Scientist: Which surface of the target does this nanobody cover? The target is a DUF7683 domain-containing protein from Streptomyces.

Its sequence is: MSCLITSYRIDSDFPDGETDVSDLDVRVLADLIGVPTDRLVDVYRLEERHTAVLGPLTGIEFDLGTREYFLEAVAD

The starting nanobody is: QVQLQESGGGLVQAGGSLRLSCAASEHFRRIFALGWFRQAPGKEREFVAAIRATGGSTYYADSVKGRFTISRDNAKRTQYLQMSSLKPEDTAVYYCAAARGLLGIEEEEGYDYWGQGTQVTVSS

Here is the predicted structure of the unmutated complex.
């Protein structure tokens, strides 16, 4: 399982940042997203309820006023 | 409307090289993967290469591994396909594509935006 948290400025179609979060417990990520662990694949838009949990876990300084963030999950 | 425009195609001798470029002309919602496909006359369009818009993951069809390299420059909204050791069998129209997800990026169905194509002709 490979997981990134990626960032996009509000008006950009291409990313401007990424953080590898593959070391986080996949069960925590799946529970946060609201899917079974074996269905945590593809791209999920992160909302304030997600970033409030992920900020402390990752050290990412989320700024939802200027960026959208996504969890990108790819099965191995 | 988002448009993808390929460039860099042309006629090249076998063993030669070409670099294809694909530029996005306008903003649209989030791109997560970029890819290249090709279609030879009388054949179905086939996967060539893909790269995630983030991270370092690249994917290649077996027929081009070791000869083609996909890359991207997110600041320029551009992806590239460096083609080396070209063979007559590589002759095709090459299409760039962009995906709004990560599922099926080695298949046409995984892509949401497509360019109009650029001709590559490899002569012996």

Colleague: It covers a face of strands and the neighbouring loops. The target's strands present Y8, V43 and F70 alongside acidic E68 and E72, while its loops supply D13, F14, P15 and D42. All structures and effects of substitutions here are inferred from computed predictions, not measured. Numbering runs sequentially along each chain, without an antibody scheme.

Scientist: I'm thinking about R52S for the binder. Is it worth it?

Colleague: Probably not; binding is predicted to fall sharply. R52, in CDR2, forms a salt bridge with the target's E72. Serine is short and uncharged, and the mutant has no reliable modelled pose, which suggests that this charge pair helps anchor the nanobody.

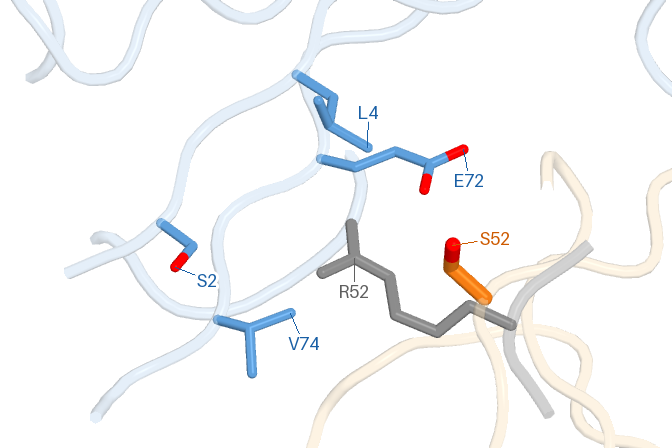
R52S is shown with the old side chain in gray, the new one in orange, and target residues S2, L4, E72 and V74 in blue. In every panel, a dashed line is a polar contact in that particular model; the description keeps to bonds found in a majority of the models.

Scientist: Does L103Y tend to improve or spoil binding?

Colleague: It tends to spoil it, by prediction. L103 in CDR3 rests against the target's V41 and D42. A larger, more rigid tyrosine may fit that loop poorly, though the mutant's placement is too uncertain to say where the ring goes.

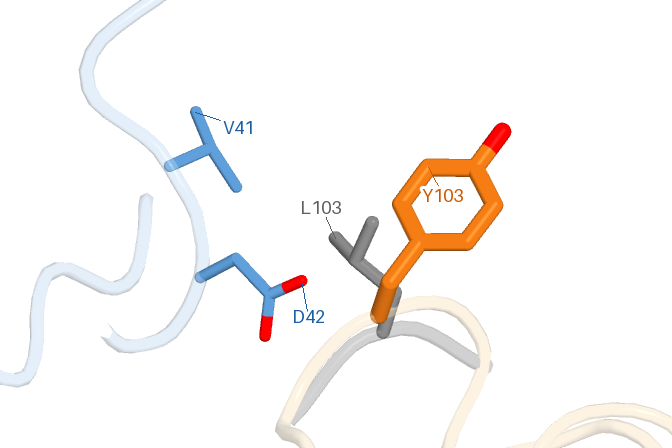
L103Y is shown with target residues V41 and D42.

Scientist: How would you characterise the impact of G101V on the bound state?

Colleague: The modelled bound state is strongly destabilised. G101 in CDR3 only grazes the target's D42 and V43, yet with valine no convincing complex emerges. Those faint contacts explain little; glycine may permit a backbone shape or close approach that branched valine prevents.

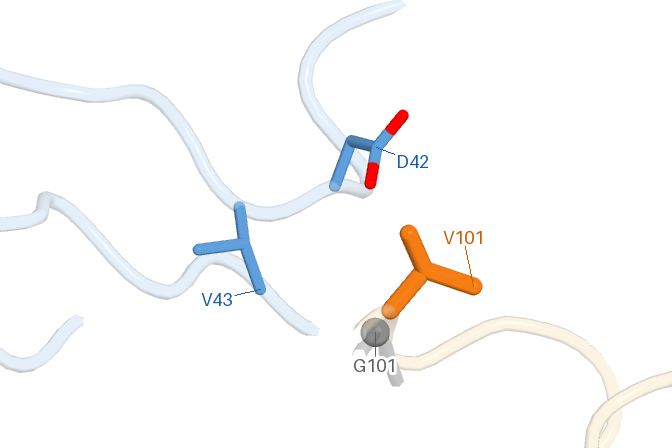
G101V is shown with target residues D42 and V43.

Scientist: Give me a call on G55S: keep, cut, or indifferent?

Colleague: Keep; predicted binding improves, and this mutant becomes the current lead. G55 in CDR2 makes a backbone hydrogen bond to the target's E18, whereas serine only brushes L4 and E18. Elsewhere, the binder's A24 gains packing against target F14, and its T54 against target E72. The local contacts don't explain the gain, so it may come from a small shift in how the nanobody sits.

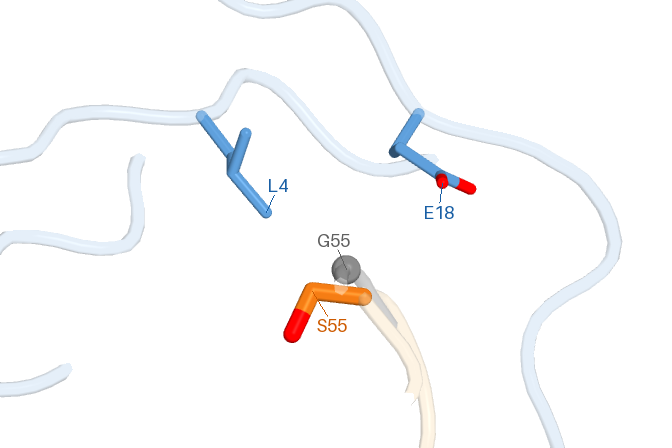
G55S is shown with target residues L4 and E18.

Scientist: Does A53Y undermine what the current lead already does well?

Colleague: Yes, it undermines predicted binding. A53 in CDR2 sits against the target's P15, while tyrosine hardly meets F14 or P15. The binder's R29 gains a hydrogen bond to the backbone of target I10, but its I31 loses backbone hydrogen bonds to target Y8 and D13, and its A24 leaves F14. The bulky ring seems to unsettle CDR1 without packing well itself.

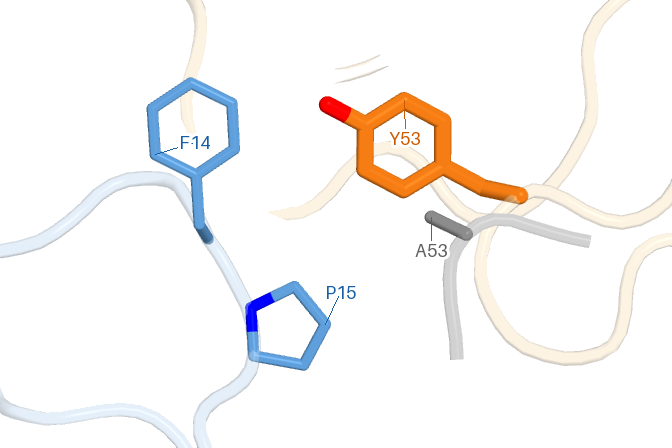
A53Y is shown with target residues F14 and P15.

Scientist: Explain what F32W does to binding.

Colleague: It greatly impairs predicted binding. F32 in CDR1 lies against the target's Y8, V43, F70 and E72. Tryptophan keeps the last three and hydrogen bonds to E72, but loses Y8. The binder's I31 backbone bonds and A24 packing vanish too, despite new packing of its R52 on target V74 and its L102 on target D42. The larger ring probably keeps CDR1 from seating properly.

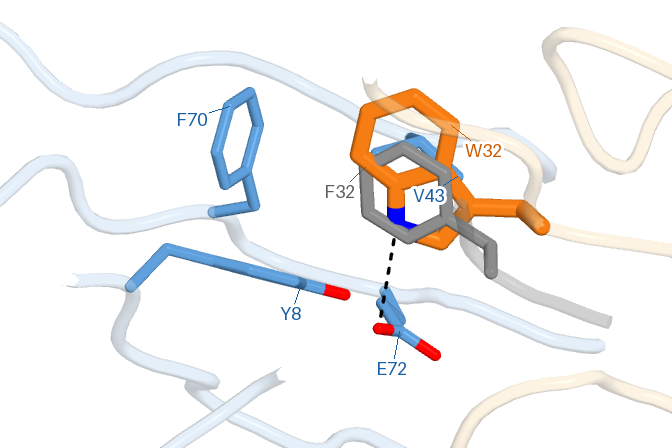
F32W is shown with target residues Y8, V43, F70 and E72.

Scientist: What about R52G? Is that worth making?

Colleague: Probably not; a large drop in binding is predicted. Glycine removes the CDR2 side chain that pairs with the target's E72, and no dependable pose remains. Added flexibility could contribute, but serine fares badly too, so the lost salt bridge is the simpler inference.

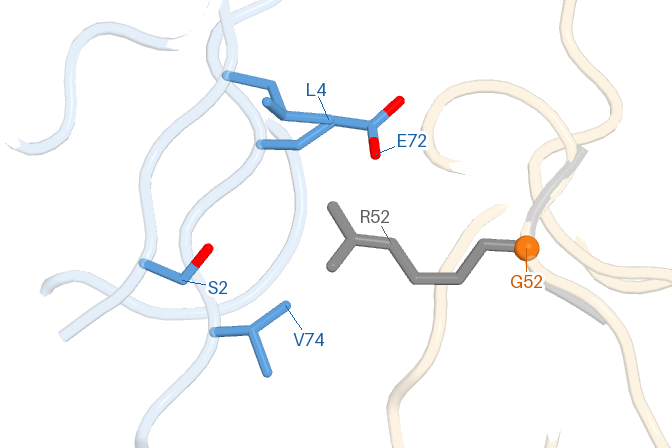
R52G is overlaid on the earlier design's pose, with target residues S2, L4, E72 and V74.

Scientist: Would L103W tend to improve binding or spoil it?

Colleague: It is expected to spoil it. In the current lead, CDR3's L103 contacts the target's D42, and tryptophan does the same. However, the binder's I31 backbone bonds and A24 packing are lost. As with tyrosine, aromatic bulk here seems to disturb the wider fit.

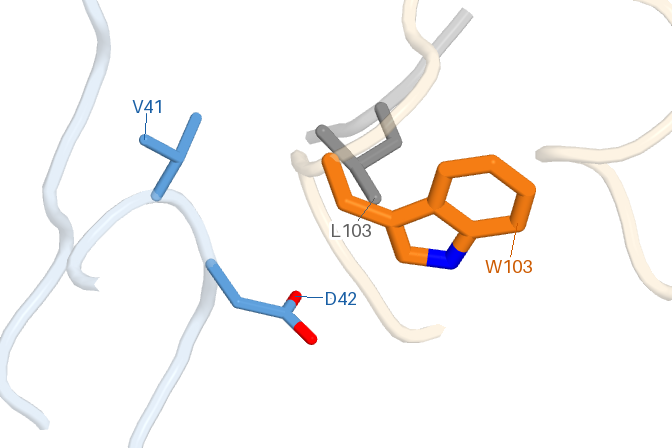
L103W is shown with target residues V41 and D42.

Scientist: How does R30K affect the bound state?

Colleague: The computed bound state is stabilised, so R30K joins G55S in the current lead. R30 in CDR1 lies against the target's Y8, E68 and F70, forms a salt bridge with E68, and hydrogen bonds to the backbone of R9 and S12. Lysine retains all this and adds a bond to the backbone of I10. Its compact charged tip may fit better among those carbonyls.

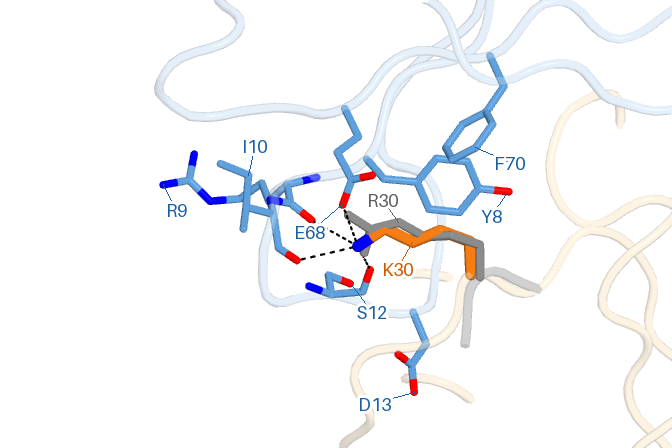
R30K is shown with target residues Y8, R9, I10, S12, D13, E68 and F70.

Scientist: What is your call on A53T: keep, cut, or indifferent?

Colleague: Cut; predicted binding worsens severely. Alanine at this CDR2 position fits against the target's P15, but the threonine mutant cannot be placed with confidence. Together with tyrosine, this suggests little room for a larger side chain.

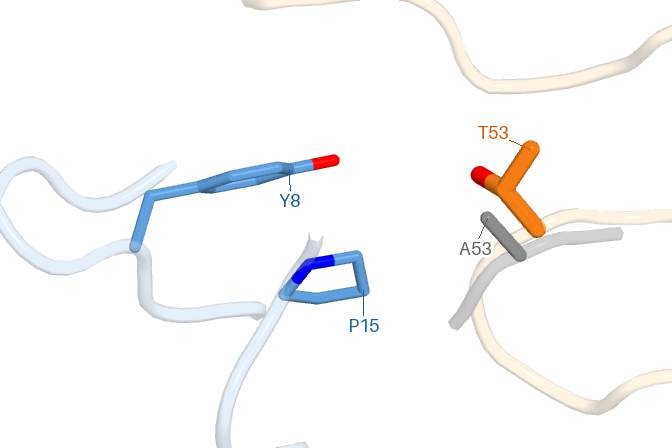
A53T is shown with target residues Y8 and P15.

Scientist: Does L102S undermine the current lead or build on it?

Colleague: It badly undermines it in the prediction. L102 in CDR3 covers the target's V43 and E72, and its backbone hydrogen bonds to D42. Serine leaves no trustworthy pose. It could in principle make the same backbone bond, so the missing hydrophobic side chain is the likelier cause.

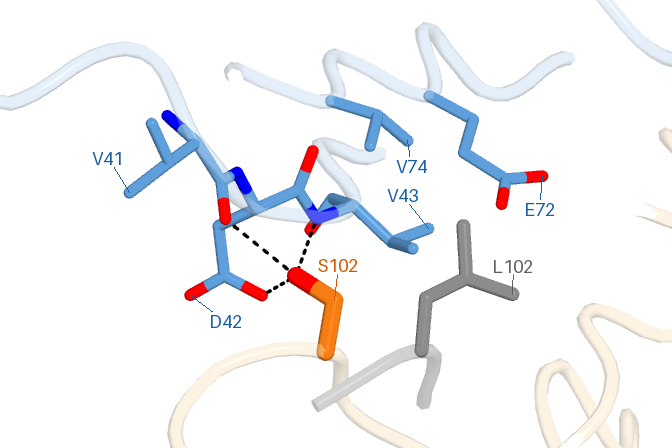
L102S is shown with target residues V41, D42, V43, E72 and V74.

Scientist: Tell me what R29F does to binding.

Colleague: It leaves predicted binding about unchanged and isn't carried forward. R29 in CDR1 pairs with the target's E68 in the starting design, but in the current lead it only skims D13, as does phenylalanine. The binder's H27 gains a hydrogen bond to D13 while its F28 loses one. The side chain at 29 appears to contribute little in this setting.

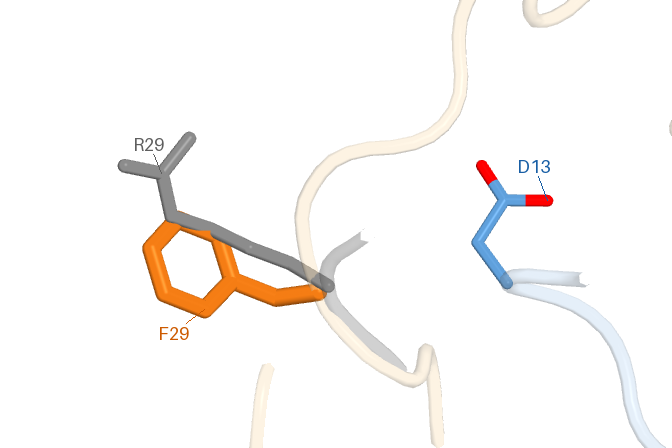
R29F is shown with target residue D13.

Scientist: Is R52S worth it now, with G55S+R30K in place?

Colleague: Probably not; binding is again predicted to fall steeply. R52 still bridges from CDR2 to the target's E72, and serine again leaves the complex unresolved. The gains elsewhere apparently cannot replace that pairing.

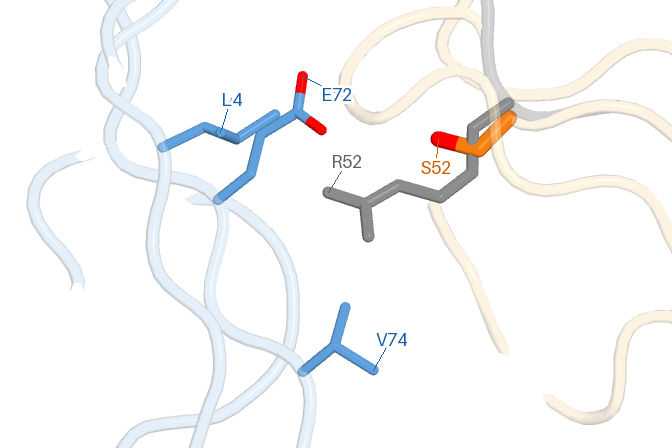
R52S is overlaid on the earlier design's pose, with target residues L4, E72 and V74.

Scientist: Does L34H tend to help binding or spoil it?

Colleague: It is predicted to spoil it badly. L34 in CDR1 contacts the target's F14, and with histidine no clear binding arrangement emerges. A polar ring may suit that hydrophobic contact poorly. This position also usually faces a nanobody's core, so support for the loop could suffer.

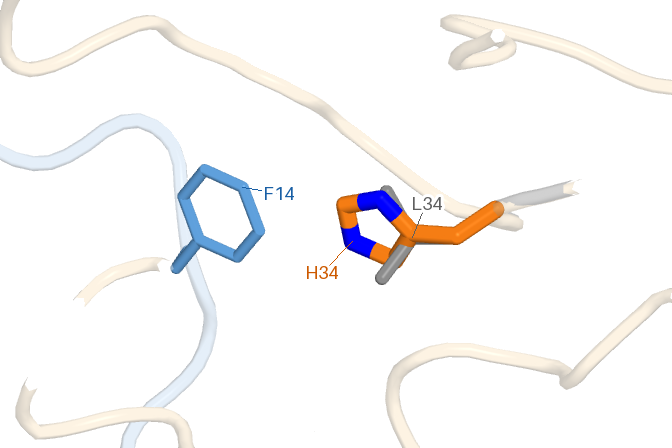
L34H is overlaid on the earlier design's pose, with target residue F14.

Scientist: How would you describe the bound state with L34P?

Colleague: It is heavily destabilised in the model. Leucine's contact with the target's F14 gives way to an uncertain pose. Proline restricts the backbone and lacks an amide hydrogen, so it may distort the base of CDR1. Both replacements point to a need for leucine's nonpolar shape.

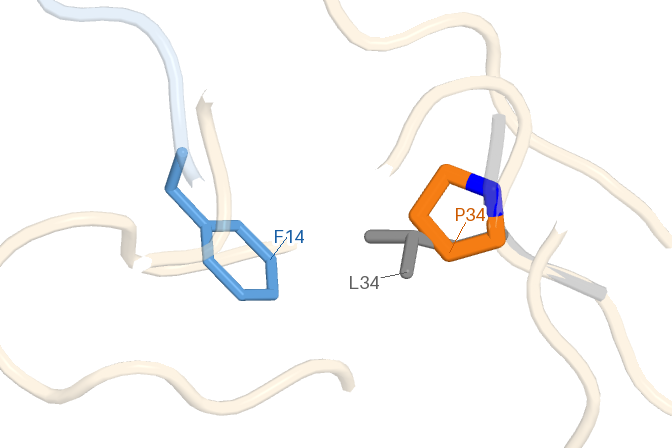
L34P is overlaid on the earlier design's pose, with target residue F14.

Scientist: Keep, cut, or indifferent on T54S?

Colleague: Keep; computed binding improves, and T54S enters the current lead. T54 in CDR2 lies against the target's T6, P15 and E72 and hydrogen bonds to E72. Serine preserves that bond and the T6 contact while giving up the other packing. Reduced contact doesn't itself explain a gain, but shedding the methyl group may ease crowding while retaining the hydroxyl.

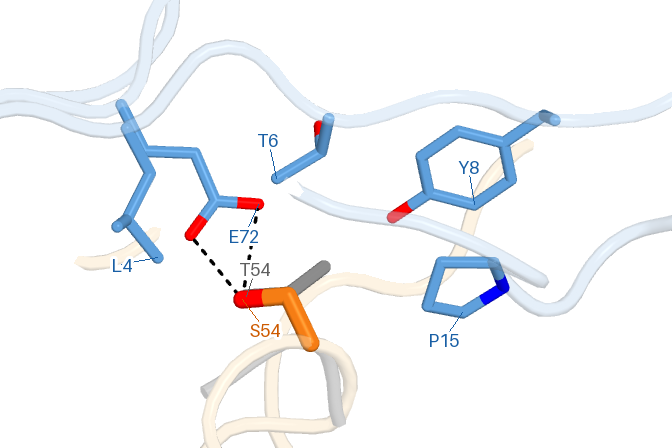
T54S is shown with target residues L4, T6, Y8, P15 and E72.

Scientist: Does F32I undermine what the current lead does well?

Colleague: Yes, the predicted loss is large. CDR1's F32 nestles against the target's Y8, V43 and F70, whereas isoleucine yields no credible pose. Hydrophobicity alone seems insufficient. Since tryptophan also fares badly, this patch probably favors a flat ring of phenylalanine's size.

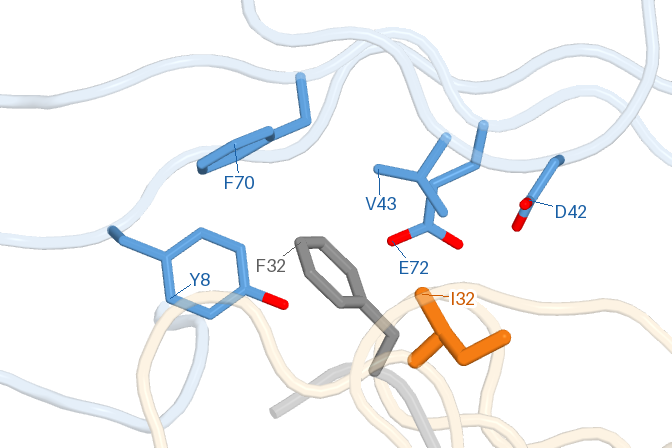
F32I is overlaid on the earlier design's pose, with target residues Y8, D42, V43, F70 and E72.

Scientist: Which design comes out best overall?

Colleague: The nanobody with R30K+T54S+G55S, which is predicted to bind far better than the starting design.

Its sequence is: QVQLQESGGGLVQAGGSLRLSCAASEHFRKIFALGWFRQAPGKEREFVAAIRASSGSTYYADSVKGRFTISRDNAKRTQYLQMSSLKPEDTAVYYCAAARGLLGIEEEEGYDYWGQGTQVTVSS

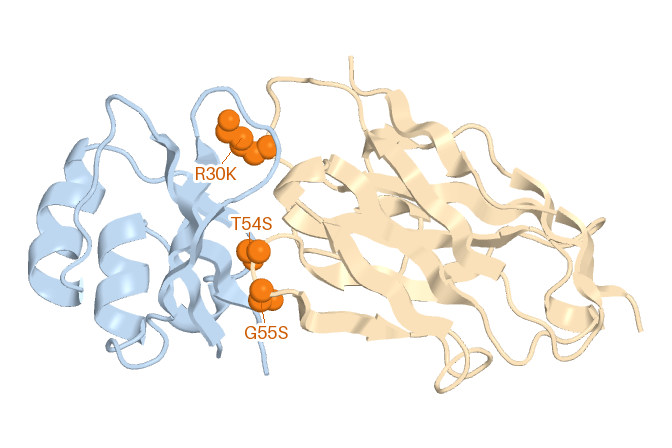
The whole final complex is shown with the target in pale blue, the binder in pale orange, and the side chains changed by R30K+T54S+G55S as orange spheres.

Scientist: So what does this target want from a binder?

Colleague: The predictions favor positive side chains facing its glutamates: binder R52 at target E72, and lysine over arginine at binder position 30, reaching target E68 and the nearby backbone. They also favor closely fitted nonpolar groups, with binder F32 on target Y8, V43 and F70, binder L34 on target F14, and binder L102 and L103 around target D42 and V43.

Small residues are preferred nearby in the binder: alanine at 53, serine at 54 and 55, and glycine at 101. Position 29 accepts either arginine or phenylalanine. The backbone bonds from binder I31 to target Y8 and D13 look worth preserving, since several poorer mutants lose them. The binder's framework residues N74 and R77 also engage the target's loop from D13 to P15, though no substitution tests them.

The predictions argue against removing R52, putting serine at 102, using histidine or proline at 34, or exchanging F32 for tryptophan or isoleucine. They also disfavor added bulk at binder positions 53, 101 and 103.